# Mutating a nanobody against HesB

The surface that this nanobody covered on HesB, an Fe-S cluster assembly protein from Amycolatopsis, consisted mostly of β-strands, bordered by loops and part of a helix. Every structure and binding outcome here came from prediction, and none from experiment.

Target sequence: MFTITESAAEAINQLTAAQDVQVRGGLRMTLSGLPEDGAALSVEITSHPAPGDDVVDAAGTQVFLARETRVRLADKILDARKDVNGHFTFLVANPQ

Starting nanobody: QVQLVESGGGLVQAGGSLRLSCAASGFTSRIVYMAWYRQAPGKEREWVAAIITGSGTTRYADSVKGRFTISRDNAKNTVYLQMNSLKPEDTAVYYCNVEVPASINIYFEYWGQGTQVTVSA

A model of the two together, with the target as the first chain:
Amino acid sequence: MFTITESAAEAINQLTAAQDVQVRGGLRMTLSGLPEDGAALSVEITSHPAPGDDVVDAAGTQVFLARETRVRLADKILDARKDVNGHFTFLVANPQ
Amino acid sequence: QVQLVESGGGLVQAGGSLRLSCAASGFTSRIVYMAWYRQAPGKEREWVAAIITGSGTTRYADSVKGRFTISRDNAKNTVYLQMNSLKPEDTAVYYCNVEVPASINIYFEYWGQGTQVTVSA
Repeated sequence: MFTITESAAEAINQLTAAQDVQVRGGLRMTLSGLPEDGAALSVEITSHPAPGDDVVDAAGTQVFLARETRVRLADKILDARKDVNGHFTFLVANPQ
Repeated sequence: QVQLVESGGGLVQAGGSLRLSCAASGFTSRIVYMAWYRQAPGKEREWVAAIITGSGTTRYADSVKGRFTISRDNAKNTVYLQMNSLKPEDTAVYYCNVEVPASINIYFEYWGQGTQVTVSA
């Protein structure tokens, strides 16, 4: 099961509020790059899910998983923090 | 496969020097920030130094200013921490941290496994 930490949920809430999309917006997660190069995860704040996205409601936030991202994130944990520069950074971790 | 490999840790007497290295490999996106953190036994992980890869701008925690220098080899995607005038309170596991862009003002981050630095009195 894909899990979103309390810290990640707070980060997404702040980012959606800062972009004035908190009502329907969320963090959209996609795969980018060629499959043979180990396709990389990418994120962005969006106002709506895209057609075909899985919508994950957790901890009072929304995460939109593009088509194949759900398989990649099975049993992963999305965490976040604010770095020393004040930027939000996201981390995808394995469960303990 | 993304990898961060720290090296250069060890045992040194107070007043001595060490140079840590962190080699980054397997990244498909441009690394924009490279940093060192440390964690002493029983303490929270704390930031030590950072470098912005594009501009080369460096920043330091107050506790290490004037003693530590962060630098980078662009060709090798390697960051270094030169640690001079070491004190026993610098004893910690030192971690490499890198950030890659995910969106405007949003980043993914990655951590190395850590390298032990021990400074004896």

Numbering runs sequentially along each chain, without an antibody scheme. All mutations were in the nanobody, and each variant was compared with its parent, the best design so far, which stayed in place unless bettered.

## Asparagine 97 to tryptophan

Asn97, in CDR3, only grazed the target's Arg81. With tryptophan there, predicted binding came out far weaker than for the parent. No reliable binding pose emerged, perhaps because the bulky indole lacked room.

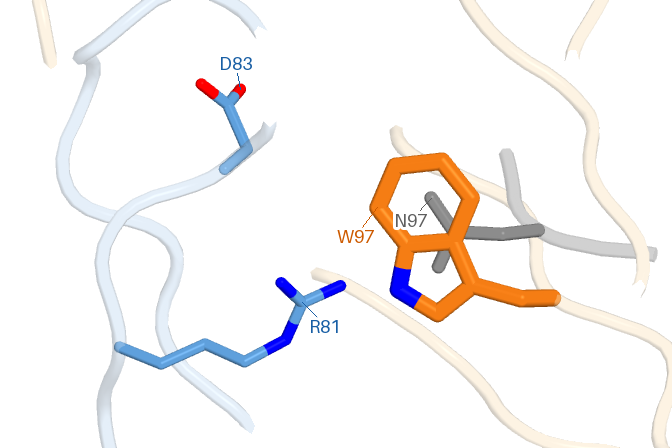
Asparagine 97 (gray) to tryptophan (orange), with target Arg81 and Asp83 (blue). Throughout, dashed lines are the polar contacts of just the one model drawn; the text goes by what most predictions agree on, which may be fewer bonds.

## Asparagine 105 to tyrosine

Asn105, in CDR3, lightly touched target His87 and Phe88. The tyrosine variant's computed binding was far weaker than the parent's. It could not be placed confidently, and the faint original contacts did not explain why.

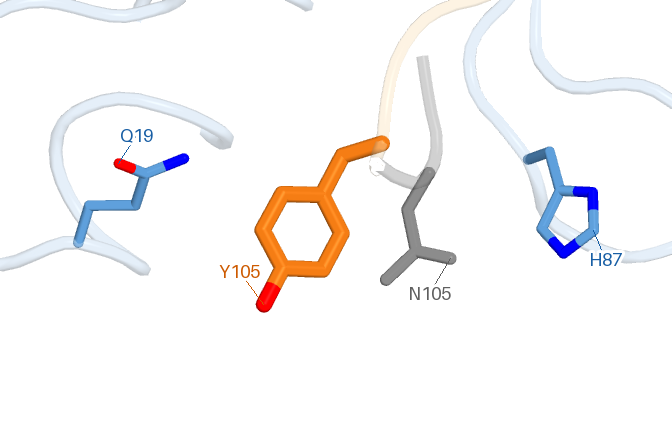
Asparagine 105 to tyrosine, overlaid on the parent's pose, with target Gln19 and His87.

## Threonine 57 to serine

Thr57, in CDR2, had no lasting contact with HesB. The binder bearing serine was predicted to perform like the parent. Serine made none either, so the lost methyl group probably mattered little.

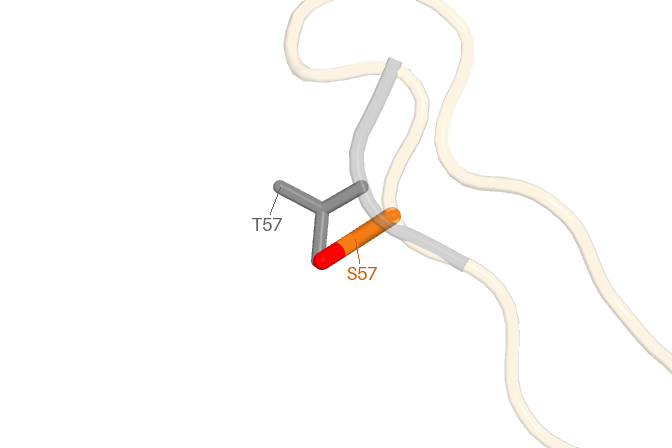
Threonine 57 to serine, with no target residue close enough to draw.

## Glutamate 109 to isoleucine

Glu109, in CDR3, formed a salt bridge with target Arg81, hydrogen-bonded to Thr89, lay against Leu91 and paired backbones with Phe90. With isoleucine, modelled binding came out weaker than for the parent. The pose became uncertain, plausibly because a hydrocarbon side chain offers neither charge nor hydrogen bonds.

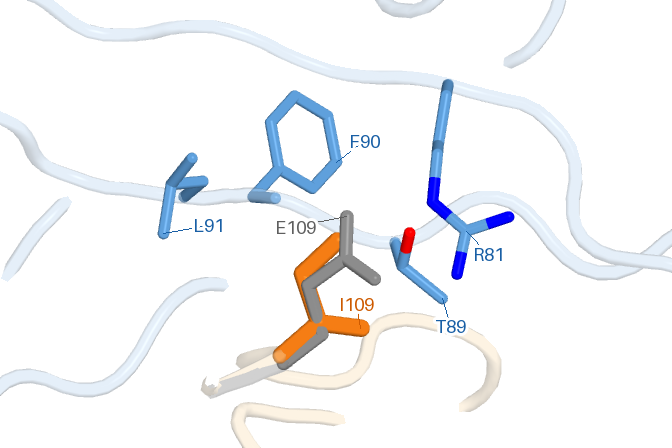
Glutamate 109 to isoleucine, overlaid on the parent's pose, with target Arg81, Thr89, Phe90 and Leu91.

## Tyrosine 33 to lysine

Tyr33, in CDR1, just brushed target Asn85. For the lysine variant, predicted binding fell far below the parent's. No dependable pose was found; a positive charge may have been costly to bury here.

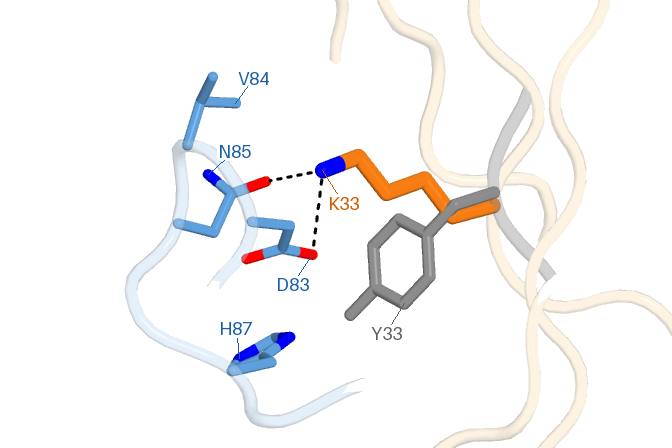
Tyrosine 33 to lysine, with target Asp83, Val84, Asn85 and His87.

## Isoleucine 106 to threonine

Ile106, in CDR3, rested against target Leu15 and Phe90. The binder bearing threonine was predicted to underperform the parent by a wide margin. Its placement was unresolved, and the smaller, polar side chain probably suited these hydrophobic neighbors poorly.

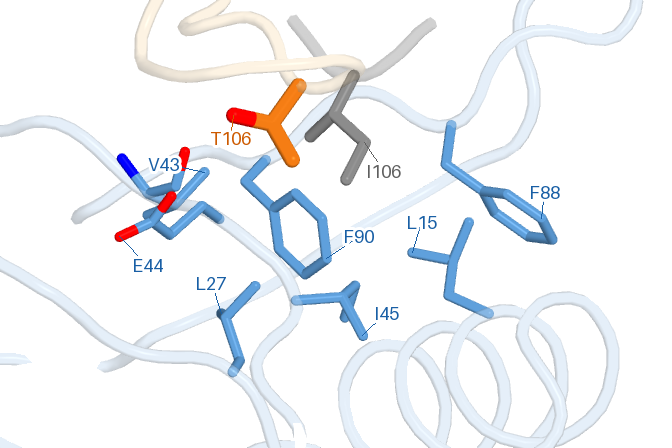
Isoleucine 106 to threonine, overlaid on the parent's pose, with target residues including Leu15, Ile45 and Phe90.

## Serine 103 to valine, tyrosine 107 to serine, glutamate 109 to methionine

In CDR3, Ser103 skimmed target Val43 and Glu44, Tyr107 leaned on target His87 and paired backbones with Phe88 and Phe90, and Glu109 bridged to target Arg81. With all three mutations, computed binding came out far weaker than for the parent. No trustworthy pose remained. Losing the ring and the salt bridge could both have hurt, but their effects were inseparable.

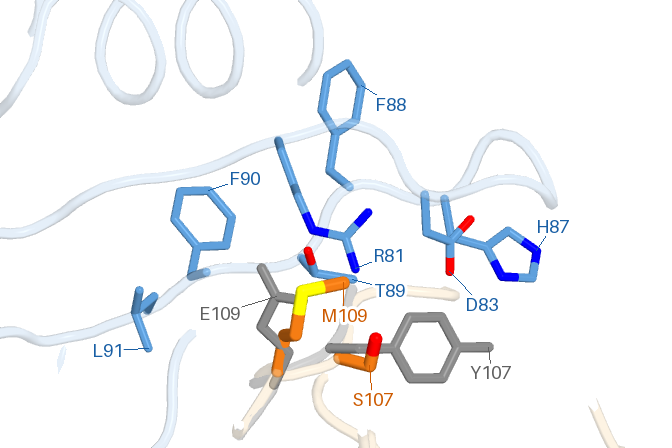
Glutamate 109 to methionine and tyrosine 107 to serine, overlaid on the parent's pose, with target residues including Arg81, His87 and Thr89.

## Arginine 59 to lysine

Arg59, in CDR2, hydrogen-bonded to target Asn85. The lysine variant's predicted binding was on par with the parent's. Lysine only brushed Asn85, suggesting that the bond contributed little. The starting design remained the parent.

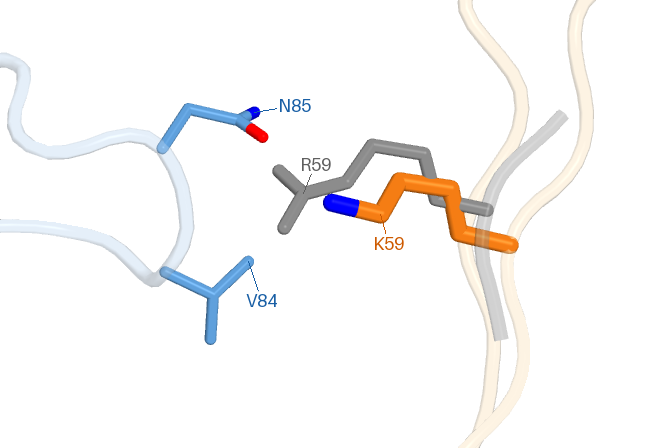
Arginine 59 to lysine, with target Val84 and Asn85.

## Tyrosine 33 to isoleucine

Tyr33 made only its glancing contact with target Asn85. The binder bearing isoleucine outperformed the parent in the prediction and replaced it. Ile33 packed against target His87, while the nanobody's Glu99 gained a hydrogen bond to that histidine and stopped pressing on target Asp83. A compact hydrophobic side chain apparently fitted better, and may have eased an unfavorable meeting of two acids.

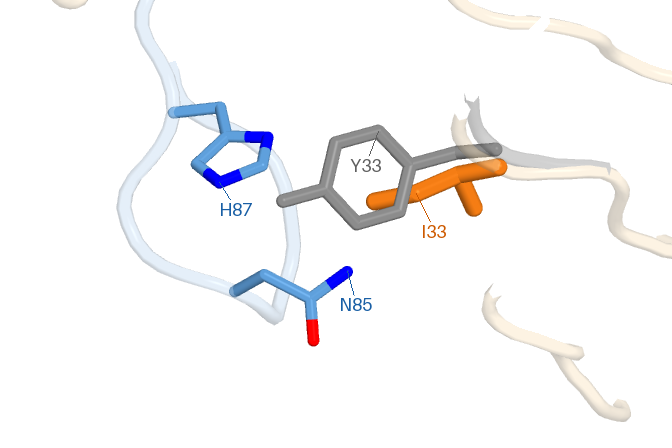
Tyrosine 33 to isoleucine, with target Asn85 and His87.

## Phenylalanine 108 to leucine

Phe108, in CDR3, sat against target Leu41, Val43 and Phe90. With leucine, predicted binding came out stronger than for the parent, and the mutation was kept. Leu108 touched the same three residues, so the contacts alone did not explain the gain. A smaller, branched side chain may have matched this hydrophobic patch more comfortably.

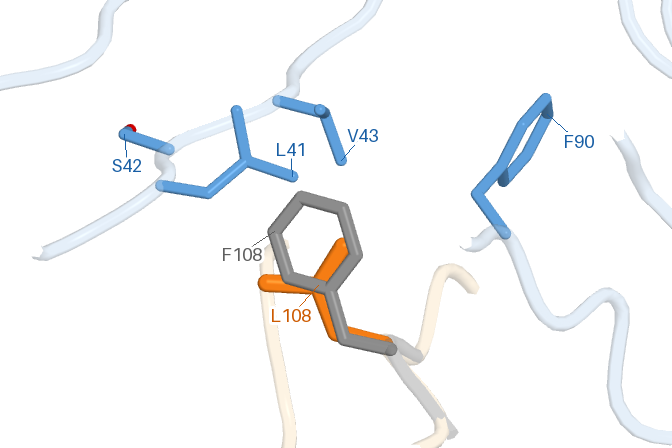
Phenylalanine 108 to leucine, with target Leu41, Ser42, Val43 and Phe90.

## Isoleucine 52 to aspartate, arginine 59 to lysine, isoleucine 104 to proline

Ile52 in CDR2 and Ile104 in CDR3 had no persistent target contacts, while Arg59 hydrogen-bonded to target Asn85 and the Val84 backbone. This variant's modelled binding was stronger than the parent's, and all three mutations were carried forward. Lys59 kept only the Asn85 bond, Asp52 and Pro104 made no steady contacts, and the nanobody's Ile106 gained packing against target Glu44. Proline might have stiffened CDR3, but no single mutation could be credited.

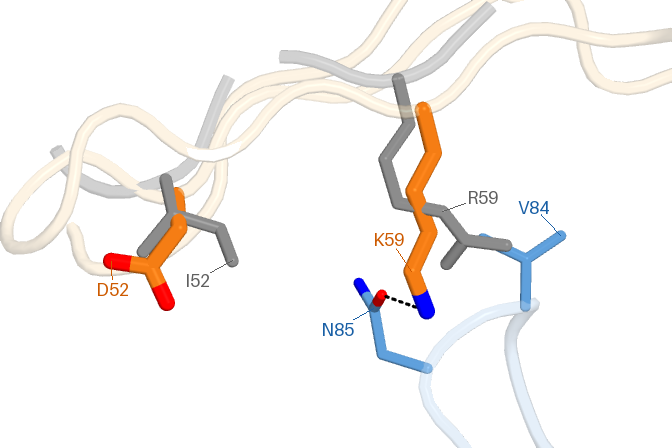
Arginine 59 to lysine and isoleucine 52 to aspartate, with target Val84 and Asn85.

## Tyrosine 107 to tryptophan

Tyr107 lay against target His87 and Thr89, its backbone bonded to Phe88 and Phe90. The binder bearing tryptophan was predicted to underperform the parent. Trp107 kept those contacts, but the nanobody's Ile33 lost its packing on His87, suggesting that the larger ring disturbed the fit around that histidine.

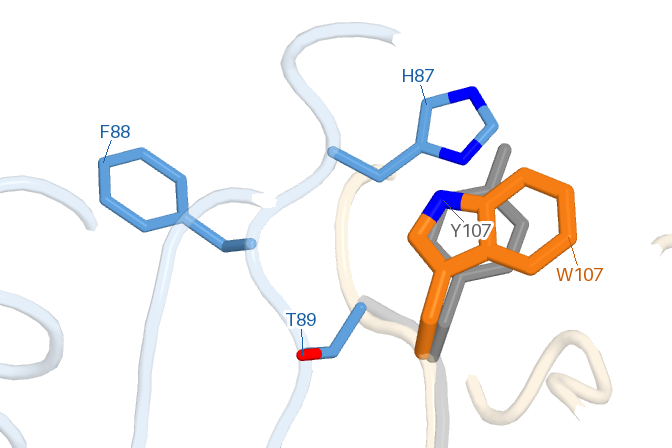
Tyrosine 107 to tryptophan, with target His87, Phe88 and Thr89.

## Isoleucine 33 to threonine, asparagine 97 to glycine, leucine 108 to phenylalanine

Ile33 touched target His87, Asn97 grazed target Arg81, and Leu108 covered target Leu41, Val43 and Phe90. With these mutations, computed binding came out far weaker than for the parent. No convincing pose emerged. Phenylalanine had already fared worse than leucine, but a more polar position 33 or a flexible glycine could also have contributed.

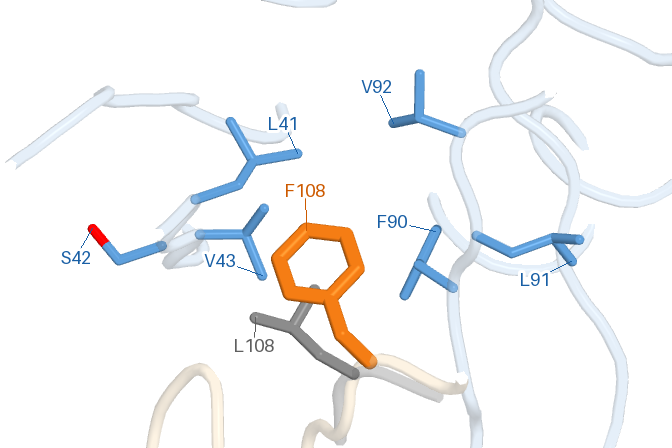
Leucine 108 to phenylalanine, with target residues including Leu41, Val43 and Phe90.

## Isoleucine 106 to arginine

Ile106 nestled among target Leu15, Glu44, Ile45 and Phe90. The arginine variant's predicted binding was far weaker than the parent's. It had no reliable pose. As with threonine, the likely problem was polarity in a largely hydrophobic site, despite the nearby glutamate.

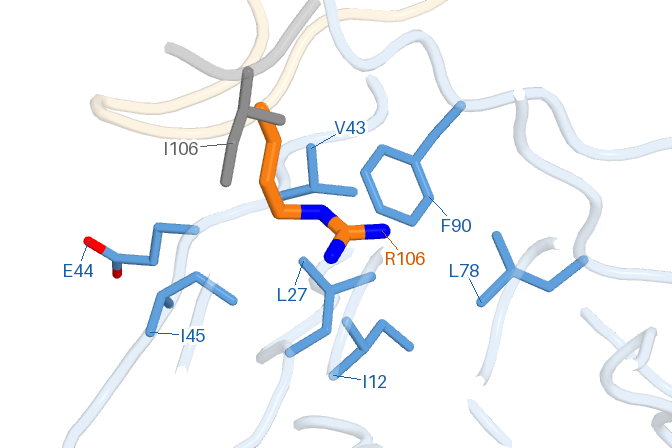
Isoleucine 106 to arginine, overlaid on the parent's pose, with target residues including Glu44, Ile45 and Phe90.

## Isoleucine 33 to aspartate, tyrosine 107 to histidine, glutamate 109 to tyrosine

Ile33 and Tyr107 both touched target His87, and Glu109 paired with target Arg81. The binder bearing these mutations greatly underperformed the parent in the prediction. Its placement was uncertain, possibly because the packing around His87 and the salt bridge were disrupted together.

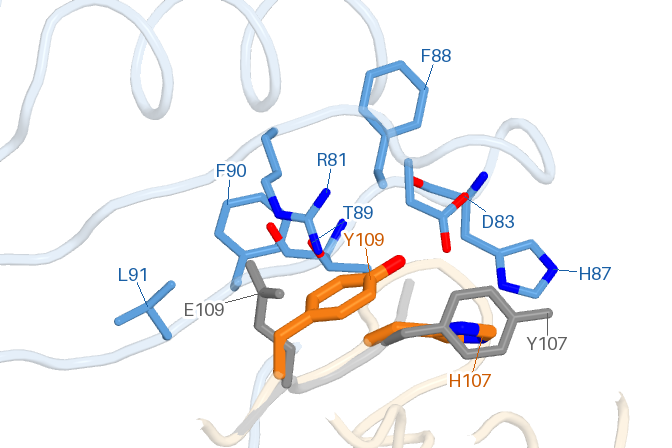
Glutamate 109 to tyrosine and tyrosine 107 to histidine, overlaid on the parent's pose, with target residues including Arg81, His87 and Thr89.

## Tyrosine 107 to arginine

Tyr107 rested on target His87 and Thr89. With arginine, modelled binding came out far weaker than for the parent. Arg107 preserved the local contacts, while the nanobody's Glu99 gained a salt bridge to target Arg81 and its Asn105 a backbone bond to target Phe88. However, its Ile33, Tyr37 and Trp47 lost their respective interactions with target His87, Arg81 and Val84, suggesting a costly shift of the nanobody's body.

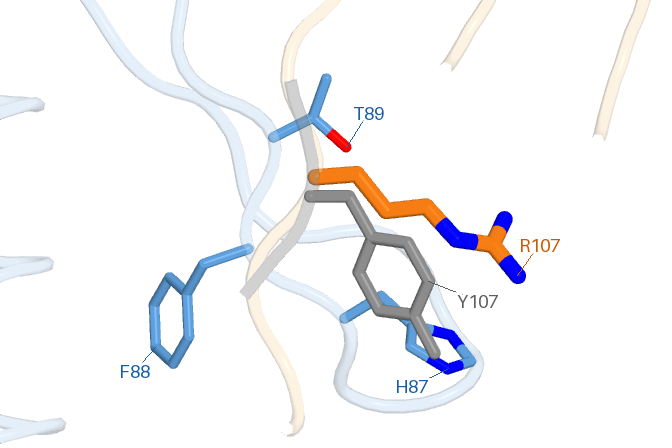
Tyrosine 107 to arginine, with target His87, Phe88 and Thr89.

## Glutamate 109 to histidine

Glu109 engaged target Arg81, Thr89, Phe90 and Leu91. For the histidine variant, predicted binding was far below the parent's. No pose could be trusted. Histidine, like isoleucine, lacks the negative charge that probably anchored this position to Arg81.

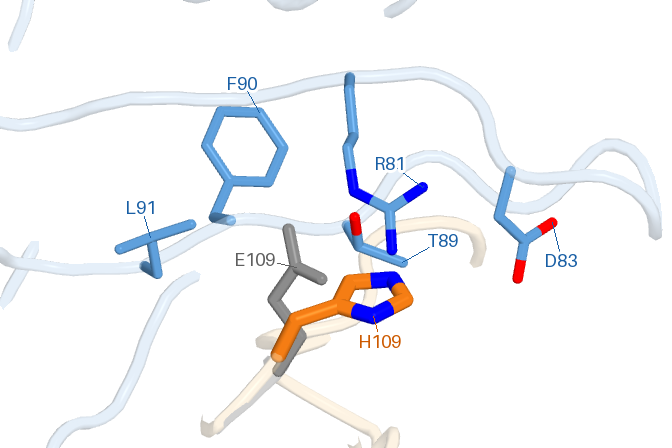
Glutamate 109 to histidine, overlaid on the parent's pose, with target residues including Arg81, Thr89 and Leu91.

## Lysine 59 to asparagine, glutamate 99 to lysine, asparagine 105 to arginine

Lys59 hydrogen-bonded to target Asn85, Glu99 bonded to target His87 near Asp83, and Asn105 skimmed target Leu15 and Phe88. The binder bearing these mutations was predicted to fall far short of the parent. Arg105 packed against target Leu15 and His87 and bonded to the Gly86 and Phe88 backbones, but Asn59 made no steady contact, and Lys99 lost the His87 bond and sat near the target's positive Arg81. The interactions of nanobody Ile33, Tyr37 and Trp47 were again lost. Repulsion and these losses probably outweighed the gains, though no mutation was isolated.

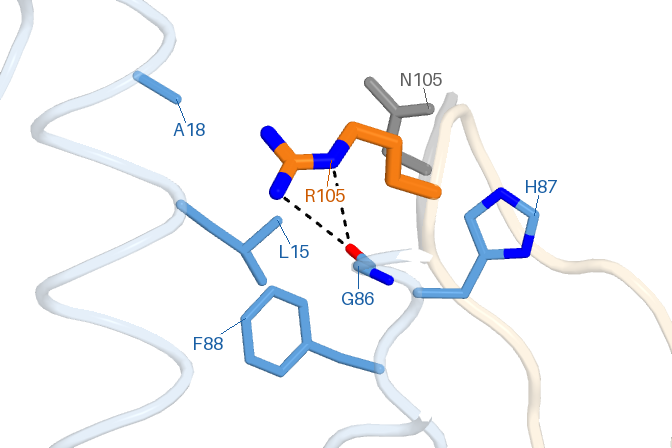
Asparagine 105 to arginine, with target Leu15, Ala18, Gly86, His87 and Phe88.

## The mutations carried forward

The best design combined tyrosine 33 to isoleucine, isoleucine 52 to aspartate, arginine 59 to lysine, isoleucine 104 to proline and phenylalanine 108 to leucine. Its predicted binding was far stronger than the starting nanobody's, with a confidently modelled interface.

Final nanobody: QVQLVESGGGLVQAGGSLRLSCAASGFTSRIVIMAWYRQAPGKEREWVAAIDTGSGTTKYADSVKGRFTISRDNAKNTVYLQMNSLKPEDTAVYYCNVEVPASPNIYLEYWGQGTQVTVSA

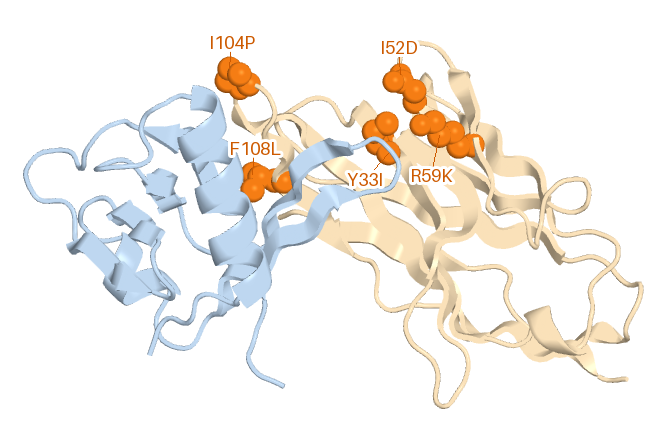
The final complex, with HesB pale blue, the nanobody pale orange and the mutated side chains as orange spheres.

## What HesB wants from a binder

The predictions favored a CDR3 that paired its backbone with target Phe88 and Phe90. Along that stretch, they preferred aliphatic Ile106 and Leu108 on the hydrophobic surface around target Phe90, Tyr107 against target His87 and Thr89, and acidic Glu109 opposite target Arg81. A compact, hydrophobic Ile33 and a hydrogen-bonding Glu99 also engaged target His87, while framework Tyr37 and Trp47 held target Arg81 and Val84. Nanobody positions 57 and 59 tolerated conservative changes.

The predictions disfavored lysine at 33, tryptophan at 97, tyrosine at 105, polar side chains at 106, tryptophan or arginine at 107, and loss of the acid at 109. They also weighed against new CDR3 contacts that came at the expense of those made by CDR1 and the framework.